Edits to a nanobody designed against a DUF4349 domain-containing protein

The target was a DUF4349 domain-containing protein from an unclassified Amycolatopsis.

Target sequence, possibly a single domain of the protein: MVTVAAGCGASPEAETVHAGREIRGQIELLRLVVTADRDSVPPVPSLSVTVRDAADELGSAGKDVGALTDDRARAALASITDRAVGLAHQLDDGLGDGTDAGLDRIDAQLRGIVGELARWGVTS

Starting nanobody, numbered sequentially along the chain: QVQLQESGGGLVQPGGSLRLSCAASGTIPIFNWRGWYRQAPGKERELVASISSFGTTMYAESVEGRFTISRDNVKNTLYLQMNSLKPEDTAMYYCRDWSSRSWGQGTQVTVSS

Structure prediction before any mutation:
Amino acid sequence: MVTVAAGCGASPEAETVHAGREIRGQIELLRLVVTADRDSVPPVPSLSVTVRDAADELGSAGKDVGALTDDRARAALASITDRAVGLAHQLDDGLGDGTDAGLDRIDAQLRGIVGELARWGVTS
Amino acid sequence: QVQLQESGGGLVQPGGSLRLSCAASGTIPIFNWRGWYRQAPGKERELVASISSFGTTMYAESVEGRFTISRDNVKNTLYLQMNSLKPEDTAMYYCRDWSSRSWGQGTQVTVSS
Repeated sequence: MVTVAAGCGASPEAETVHAGREIRGQIELLRLVVTADRDSVPPVPSLSVTVRDAADELGSAGKDVGALTDDRARAALASITDRAVGLAHQLDDGLGDGTDAGLDRIDAQLRGIVGELARWGVTS
Repeated sequence: QVQLQESGGGLVQPGGSLRLSCAASGTIPIFNWRGWYRQAPGKERELVASISSFGTTMYAESVEGRFTISRDNVKNTLYLQMNSLKPEDTAMYYCRDWSSRSWGQGTQVTVSS
């Protein structure tokens, strides 16, 4: 049996979109932190907590990603999550000390990952 | 809780090589990043290189092309191969596990004629 797919046997696409929405939410939160850090609002300790919580949630996504039945989707979302966690760590290391160019590079990579998720049907 | 132990530091001439190791114990999450940081006297600790459990790497610009980070997930060990060493690479080198936010105690690298 498949307890998670209990209903009408959730499609691999539906499983992918479900897992991807959780990941995307944390990525968008990281993008908001980039904006807030650039504008120096709010104080750095509050931003650091937000980034660390997002990284923890991304790290926990491994269970949902690992459960995906589509091998290509599983590999793609694992790669996406892995890179998002790395970007969260970079962002946390540079909070309050980053340059606009450095923040732009982090944001561009986060946007790219959001675009990759959209190609897997994860649009919101 | 992850515990980290660095080794492999020492004194080396400019242009030389060293290989640092960091043995880790404890549970490893699937999306796990580890890195090497360094701190020279009077300076803030800085990231040198990091690597995910999937092998994705990031390098500081100052070491790219000269240093190679790697990890062995079976042995739970992180490595830093440092080639073409320069006096400005002199620092205490620290291993970090991002998931647990743990630090090792450091290993000294000194590059001097």

Every structure and outcome reported here was computed, and none was measured.

1. The first variant placed glycine in place of Phe54 in CDR2 and tyrosine in place of Trp98 in CDR3. Phe54 had rested against the target's Ala78 and Asp82, and Trp98 against its His89 and Asp93. The predicted effect was negative, and the starting design remained the template. Gly54 and the neighbouring Ser53 formed hydrogen bonds to Asp82, while Tyr98 retained only His89. The binder's Trp33 lost a hydrogen bond to Asp82, and its Tyr37 lost one to Asp93. The new bonds may not have made up for these losses and the missing packing, but the two edits could not be separated.

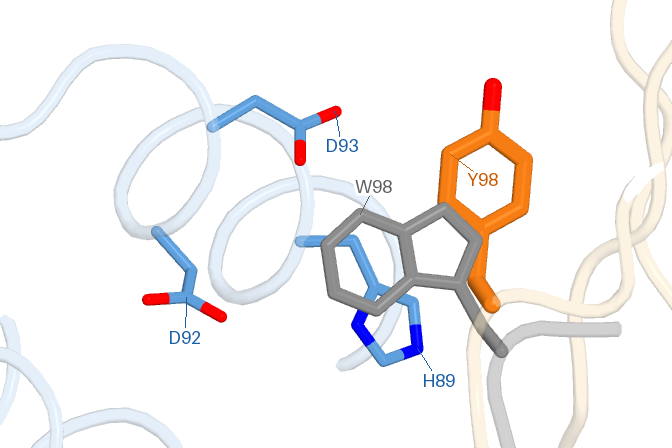
Tyrosine in place of Trp98 near the target's His89, Asp92 and Asp93, with the old side chain in gray, the new one in orange and target residues in blue. Dashes in these pictures mark polar contacts in a single prediction; the description keeps to bonds found in a majority of the models.

2. Phenylalanine was put in place of Ser52, a CDR2 residue that hydrogen-bonded to the target's Asp82. This variant was predicted to bind far more weakly, and no reliable complex emerged. Phenylalanine has no hydroxyl to offer a carboxylate, and its ring was probably too large for the space that serine occupied.

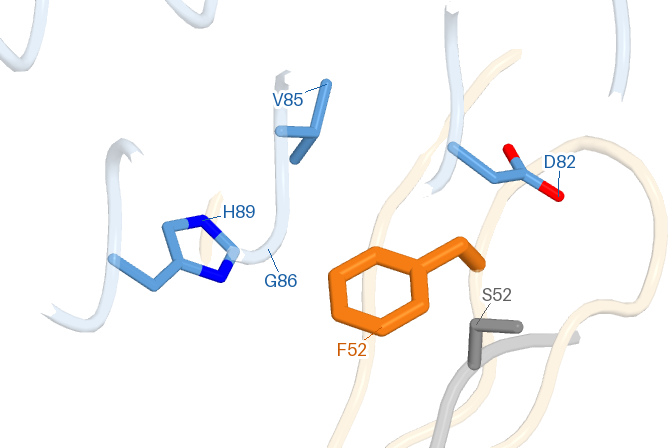
Phenylalanine in place of Ser52, with the target's Asp82, Val85, Gly86 and His89.

3. Glycine in place of Pro29 altered a CDR1 position that had no consistent contact with the target. Predicted binding was essentially unchanged, and the edit was not retained. Gly29 also stayed clear of the target, although the binder's Phe31 gained a contact with Val85. The loop apparently did not depend on the rigidity of proline.

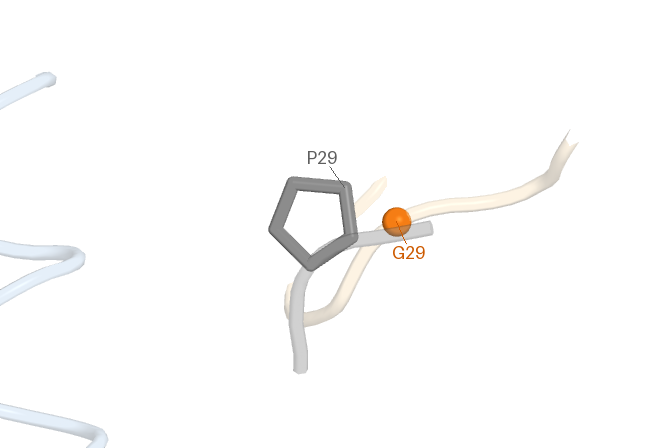
Glycine in place of Pro29, with no target residue near enough to be drawn.

4. This variant combined tryptophan in place of Phe31 in CDR1 with serine in place of Arg101 in CDR3. Phe31 had lain against the target's Gly59, Gly62, Ala78, Thr81 and Asp82. Arg101 had formed a salt bridge with the target's Asp56 and leaned on its Arg52, despite their like charges. The predicted effect was strongly negative. The binder could not be placed with confidence, and either crowding by the larger ring or loss of the salt bridge could have been responsible.

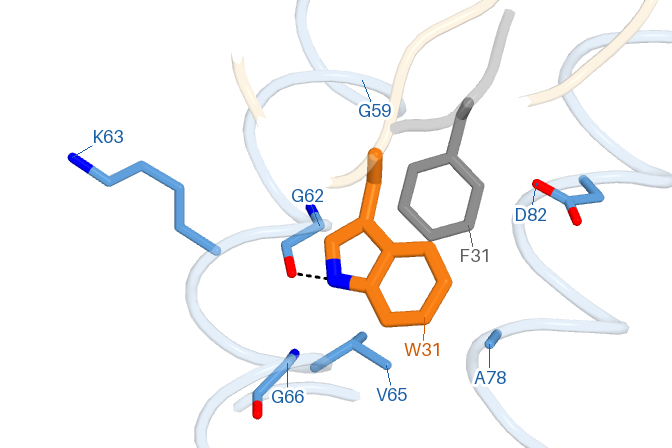
Tryptophan in place of Phe31, with target residues including Gly59, Gly62, Ala78 and Asp82.

5. Serine was introduced in place of Thr56, another CDR2 residue hydrogen-bonded to the target's Asp82. The variant was predicted to bind more weakly than the template. Ser56 preserved the hydrogen bond, and the binder's Met58 gained a contact with the target's Leu87, so the contacts did not explain the decline. Threonine's methyl group may have helped to hold the hydroxyl in position.

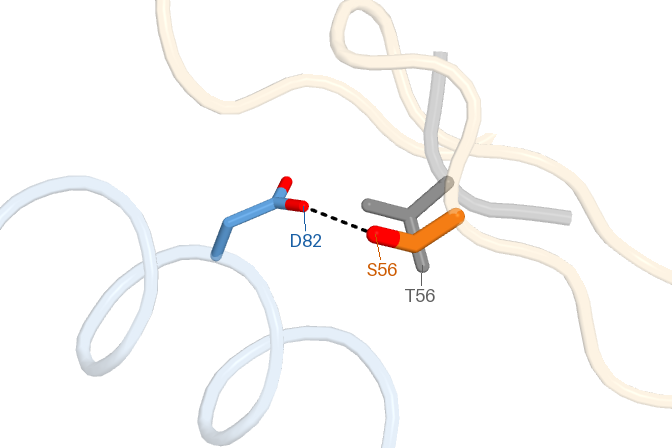
Serine in place of Thr56, beside the target's Asp82.

6. Leucine in place of Ser52 was paired with phenylalanine in place of Trp98. The serine had donated a hydrogen bond to the target's Asp82, and the tryptophan had covered its His89 and Asp93. Together the edits had a large negative predicted effect and left the binding position uncertain. As in variant 2, a bulky nonpolar group had replaced the hydroxyl at position 52. That may have been enough, and the part played by Phe98 remained unknown.

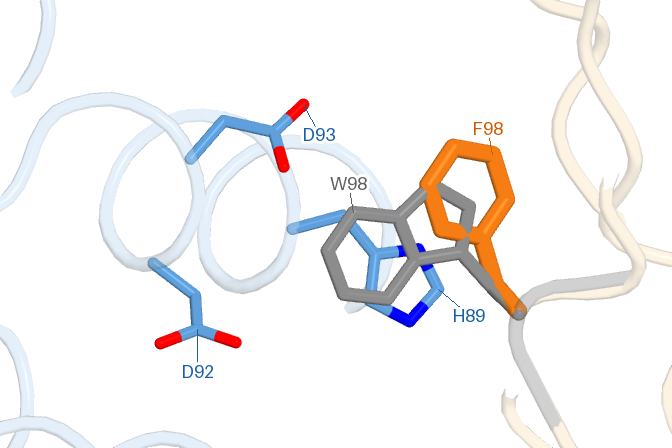
Phenylalanine in place of Trp98 near the target's His89, Asp92 and Asp93, with the variant superimposed on the template's pose.

7. Tryptophan in place of Phe31 was next examined alone, at the site lined by the target's Gly59, Gly62, Ala78, Thr81 and Asp82. Much weaker binding was predicted, again without a dependable complex. This edit was therefore sufficient to account for the result of variant 4. Glycines leave a shallow hollow on a helix surface, and this one appeared to accommodate a phenyl ring but not the wider indole.

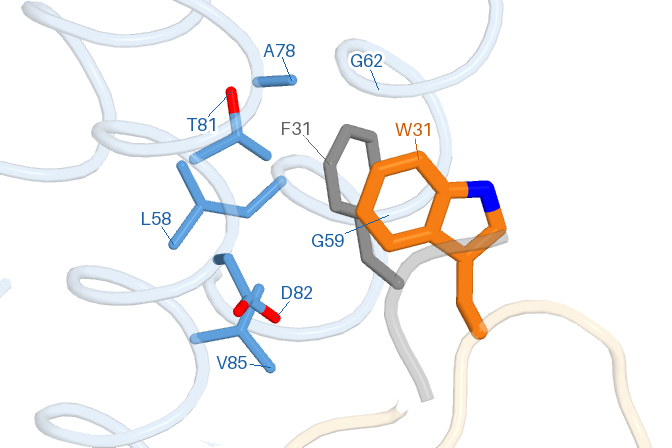
Tryptophan in place of Phe31, among the target's Gly59, Gly62, Ala78, Thr81, Asp82 and Val85.

8. Glycine in place of Pro29 returned, now with methionine in place of Phe54. The proline had made no lasting contact, whereas the phenylalanine had packed against the target's Ala78 and Asp82. The predicted effect was positive, and this variant became the template. Gly29 remained away from the target, and Met54 touched the same residues as the ring it replaced. Because Gly29 alone had been neutral, methionine was the likelier cause, although it was never tested by itself. Its flexible chain may have fitted the helix more closely, but the contacts revealed no difference.

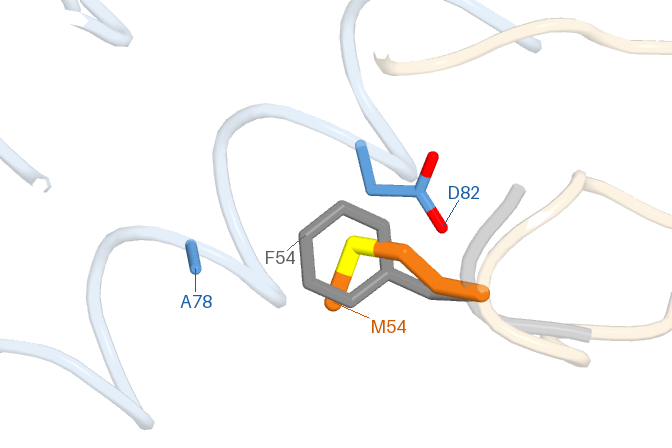
Methionine in place of Phe54, against the target's Ala78 and Asp82.

9. Two CDR2 edits followed, aspartate in place of Ser50 and threonine in place of Ser52. Ser50 had no regular partner on the target, while Ser52 hydrogen-bonded to Asp82. The variant was predicted to bind far more weakly, and its orientation on the target was unresolved. Threonine retained a hydroxyl, but its branch may have crowded the site. Alternatively, Asp50 may have been unfavourable so near an already acidic helix.

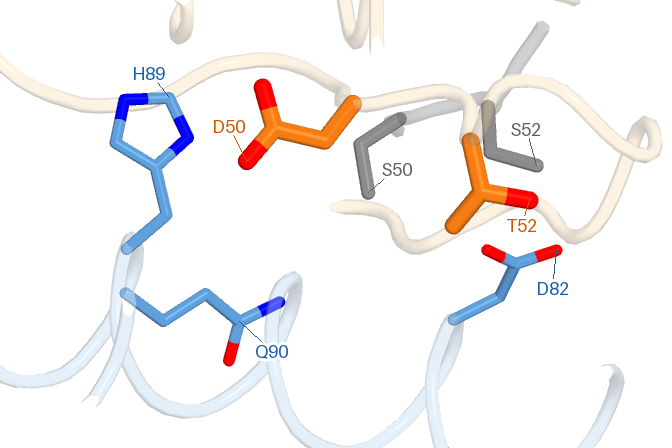
Threonine in place of Ser52 and aspartate in place of Ser50, with the target's Asp82, His89 and Gln90.

10. Tyrosine in place of Trp33 in CDR1 was combined with serine in place of Arg101. Trp33 had hydrogen-bonded to the backbone and side chain of the target's Asp82 and lain along Asp82, Val85, Gly86 and His89. In this template, Arg101 touched the target's Arg52 and formed its salt bridge with Asp92. The predicted effect was sharply negative, with no trustworthy model of the complex. Tyrosine probably could not reproduce both the breadth of the indole and the placement of its NH group, although the missing arginine may also have mattered.

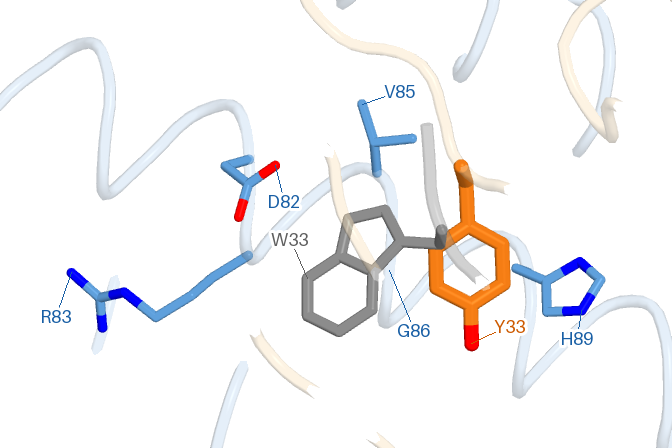
Tyrosine in place of Trp33, with the target's Asp82, Arg83, Val85, Gly86 and His89.

11. The next variant carried aspartate in place of Ser52 and phenylalanine in place of Arg96 in CDR3. The original residues had engaged the target's Asp82 through a hydrogen bond and its Asp93 through a salt bridge, respectively. Predicted binding became much weaker, and no convincing arrangement was found. Either edit was a plausible cause, since Asp52 would be expected to repel Asp82 and Phe96 offered no charge to complement Asp93.

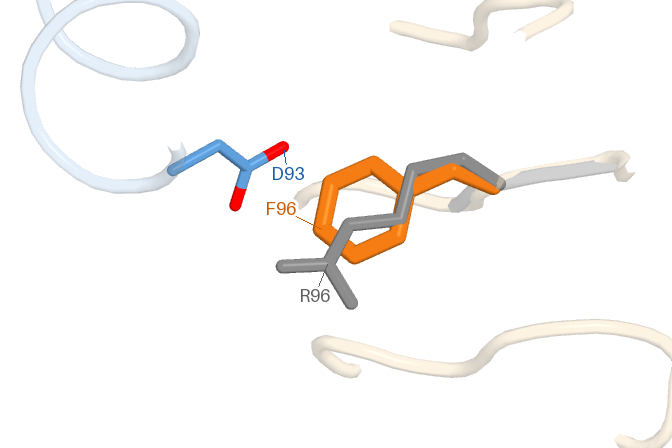
Phenylalanine in place of Arg96 near the target's Asp93, with the variant superimposed on the template's pose.

12. Methionine in place of Phe31 accompanied isoleucine in place of Ser52. In the template, Phe31 sat against the target's Gly59, Gly62, Thr81, Asp82 and Val85, and Ser52 bonded to Asp82. The pair had a strongly negative predicted effect, and the model gave no secure placement. Methionine lacked the flat face of the ring and isoleucine lacked the hydroxyl, so both may have contributed.

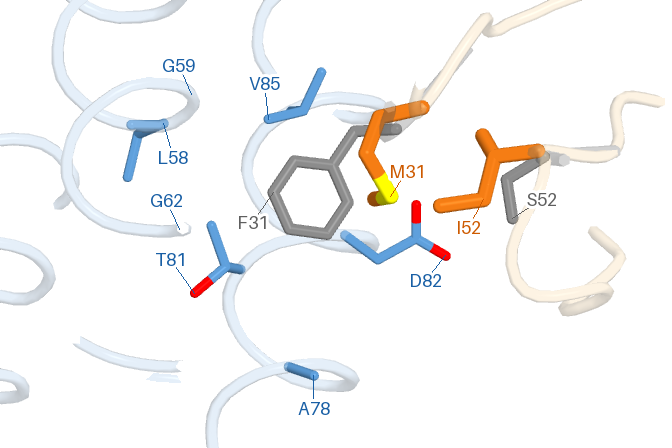
Methionine in place of Phe31 and isoleucine in place of Ser52, superimposed on the template's pose, with target residues including Gly59, Gly62, Asp82 and Val85.

13. Leucine in place of Phe31 was tested as a single edit, again at the patch formed by the target's Gly59, Gly62, Thr81, Asp82 and Val85. It was predicted to bind far more weakly. Leu31 merely grazed Gly59 and Val85. Taken with the tryptophan result, this suggested that hydrophobicity was insufficient and that the site favoured the size and shape of phenylalanine.

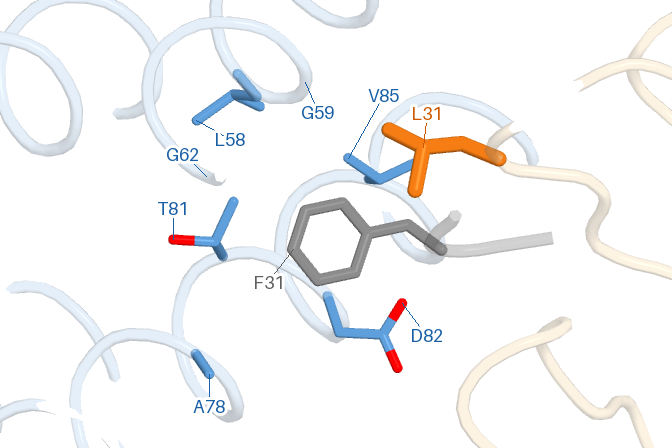
Leucine in place of Phe31, among the target's Gly59, Gly62, Thr81, Asp82 and Val85.

14. This variant had tyrosine in place of Ser50, which had no persistent target contact, and histidine in place of Arg96, which paired with the target's Asp93. The predicted effect was negative and large. Tyr50 reached the target's His89, but His96 held no stable contact. Histidine is shorter than arginine and mostly uncharged at neutral pH, so the lost salt bridge was a likely explanation, though a penalty from the bulky tyrosine could not be excluded.

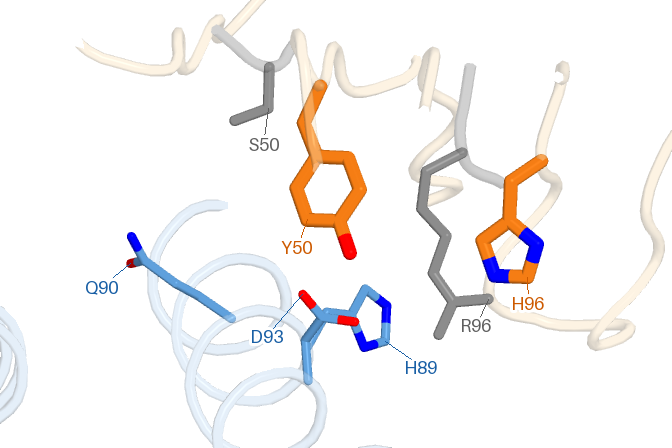
Tyrosine in place of Ser50 and histidine in place of Arg96, with the target's His89, Gln90 and Asp93.

15. Valine was put in place of Trp98, which in the template packed against the target's His89 and Asp93 and hydrogen-bonded to the latter. The variant was predicted to bind more tightly and was adopted as the template. Val98 touched only His89, and the binder's Trp33 lost its hydrogen bond to the Asp82 side chain, so the contacts did not account for the gain. A compact, branched residue may have relieved crowding or steadied CDR3.

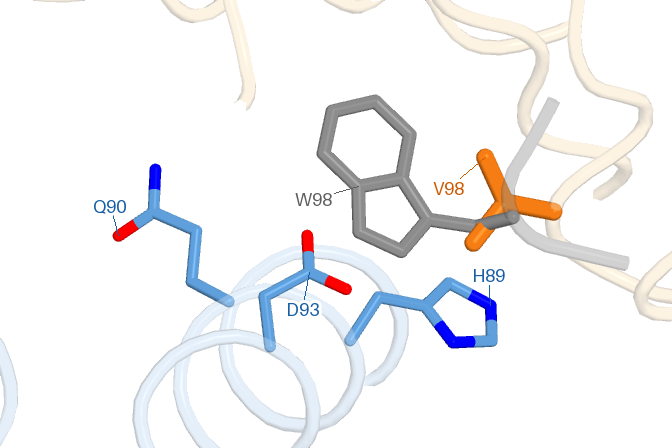
Valine in place of Trp98, with the target's His89, Gln90 and Asp93.

16. Glutamate in place of Phe31 was combined with glycine in place of Ser99 in CDR3. Phe31 had contacted the target's Gly59, Gly62, Ala78, Thr81 and Asp82, while Ser99 only brushed His89. Far weaker binding was predicted, with no well-defined complex, and the template was kept. Glutamate would have removed the ring and brought a negative charge near Asp82. This seemed the likelier cause, but Gly99 was not assessed separately.

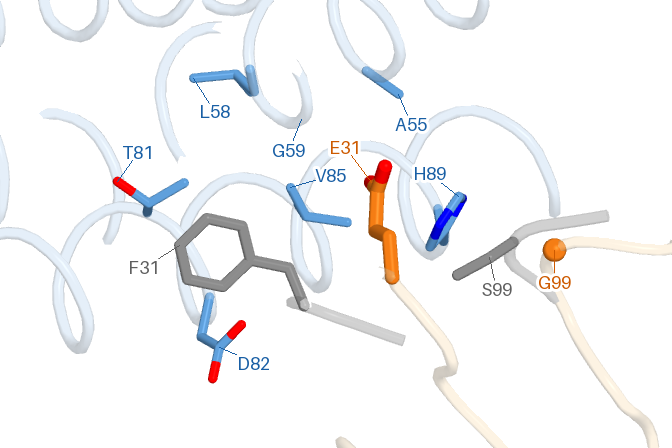
Glutamate in place of Phe31 and glycine in place of Ser99, with target residues including Gly59, Thr81, Asp82, Val85 and His89.

The best design overall was variant 15, which carried glycine in place of Pro29, methionine in place of Phe54 and valine in place of Trp98. It was predicted to bind much more tightly than the starting nanobody, with a confidently modelled interface.

Final sequence: QVQLQESGGGLVQPGGSLRLSCAASGTIGIFNWRGWYRQAPGKERELVASISSMGTTMYAESVEGRFTISRDNVKNTLYLQMNSLKPEDTAMYYCRDVSSRSWGQGTQVTVSS

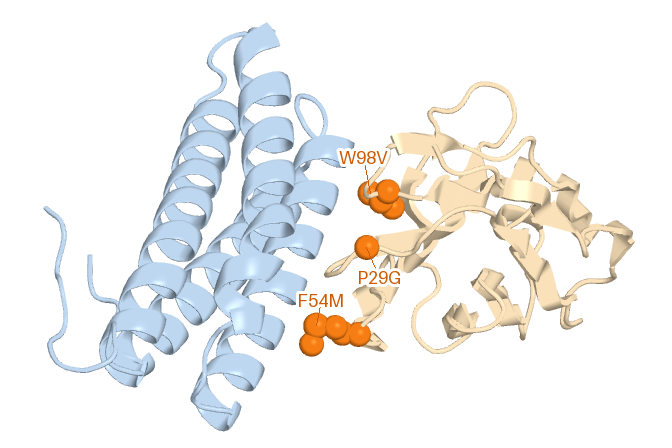
The whole final complex, with the target in pale blue, the binder in pale orange and the side chains that differ from the start as orange spheres.

The predictions favoured a binder lying along the target's helix from Ala78 to Asp93 and reaching across to Gly59 and Gly62. The clearest preferences were for phenylalanine at binder position 31, over those glycines, and for the hydroxyl-bearing Ser52 and Thr56 around the target's Asp82. The binder's Trp33 covered the middle of the helix, and its Arg96 and Tyr37 engaged Asp93. Its Arg101 and Glu61 added salt bridges to the target's Asp56 and Arg105, respectively. Support for these further residues came from modelled contacts or paired edits and was less direct.

At binder positions 54 and 98, the predictions favoured nonaromatic hydrophobic residues, with methionine against the target's Ala78 and Asp82 and valine against its His89. They argued against a larger or nonaromatic residue at position 31, bulk at position 52 and trimming Thr56 to serine. More tentatively, they disfavoured acidic side chains near the target's Asp82 and leaving its Asp93 without a positively charged partner.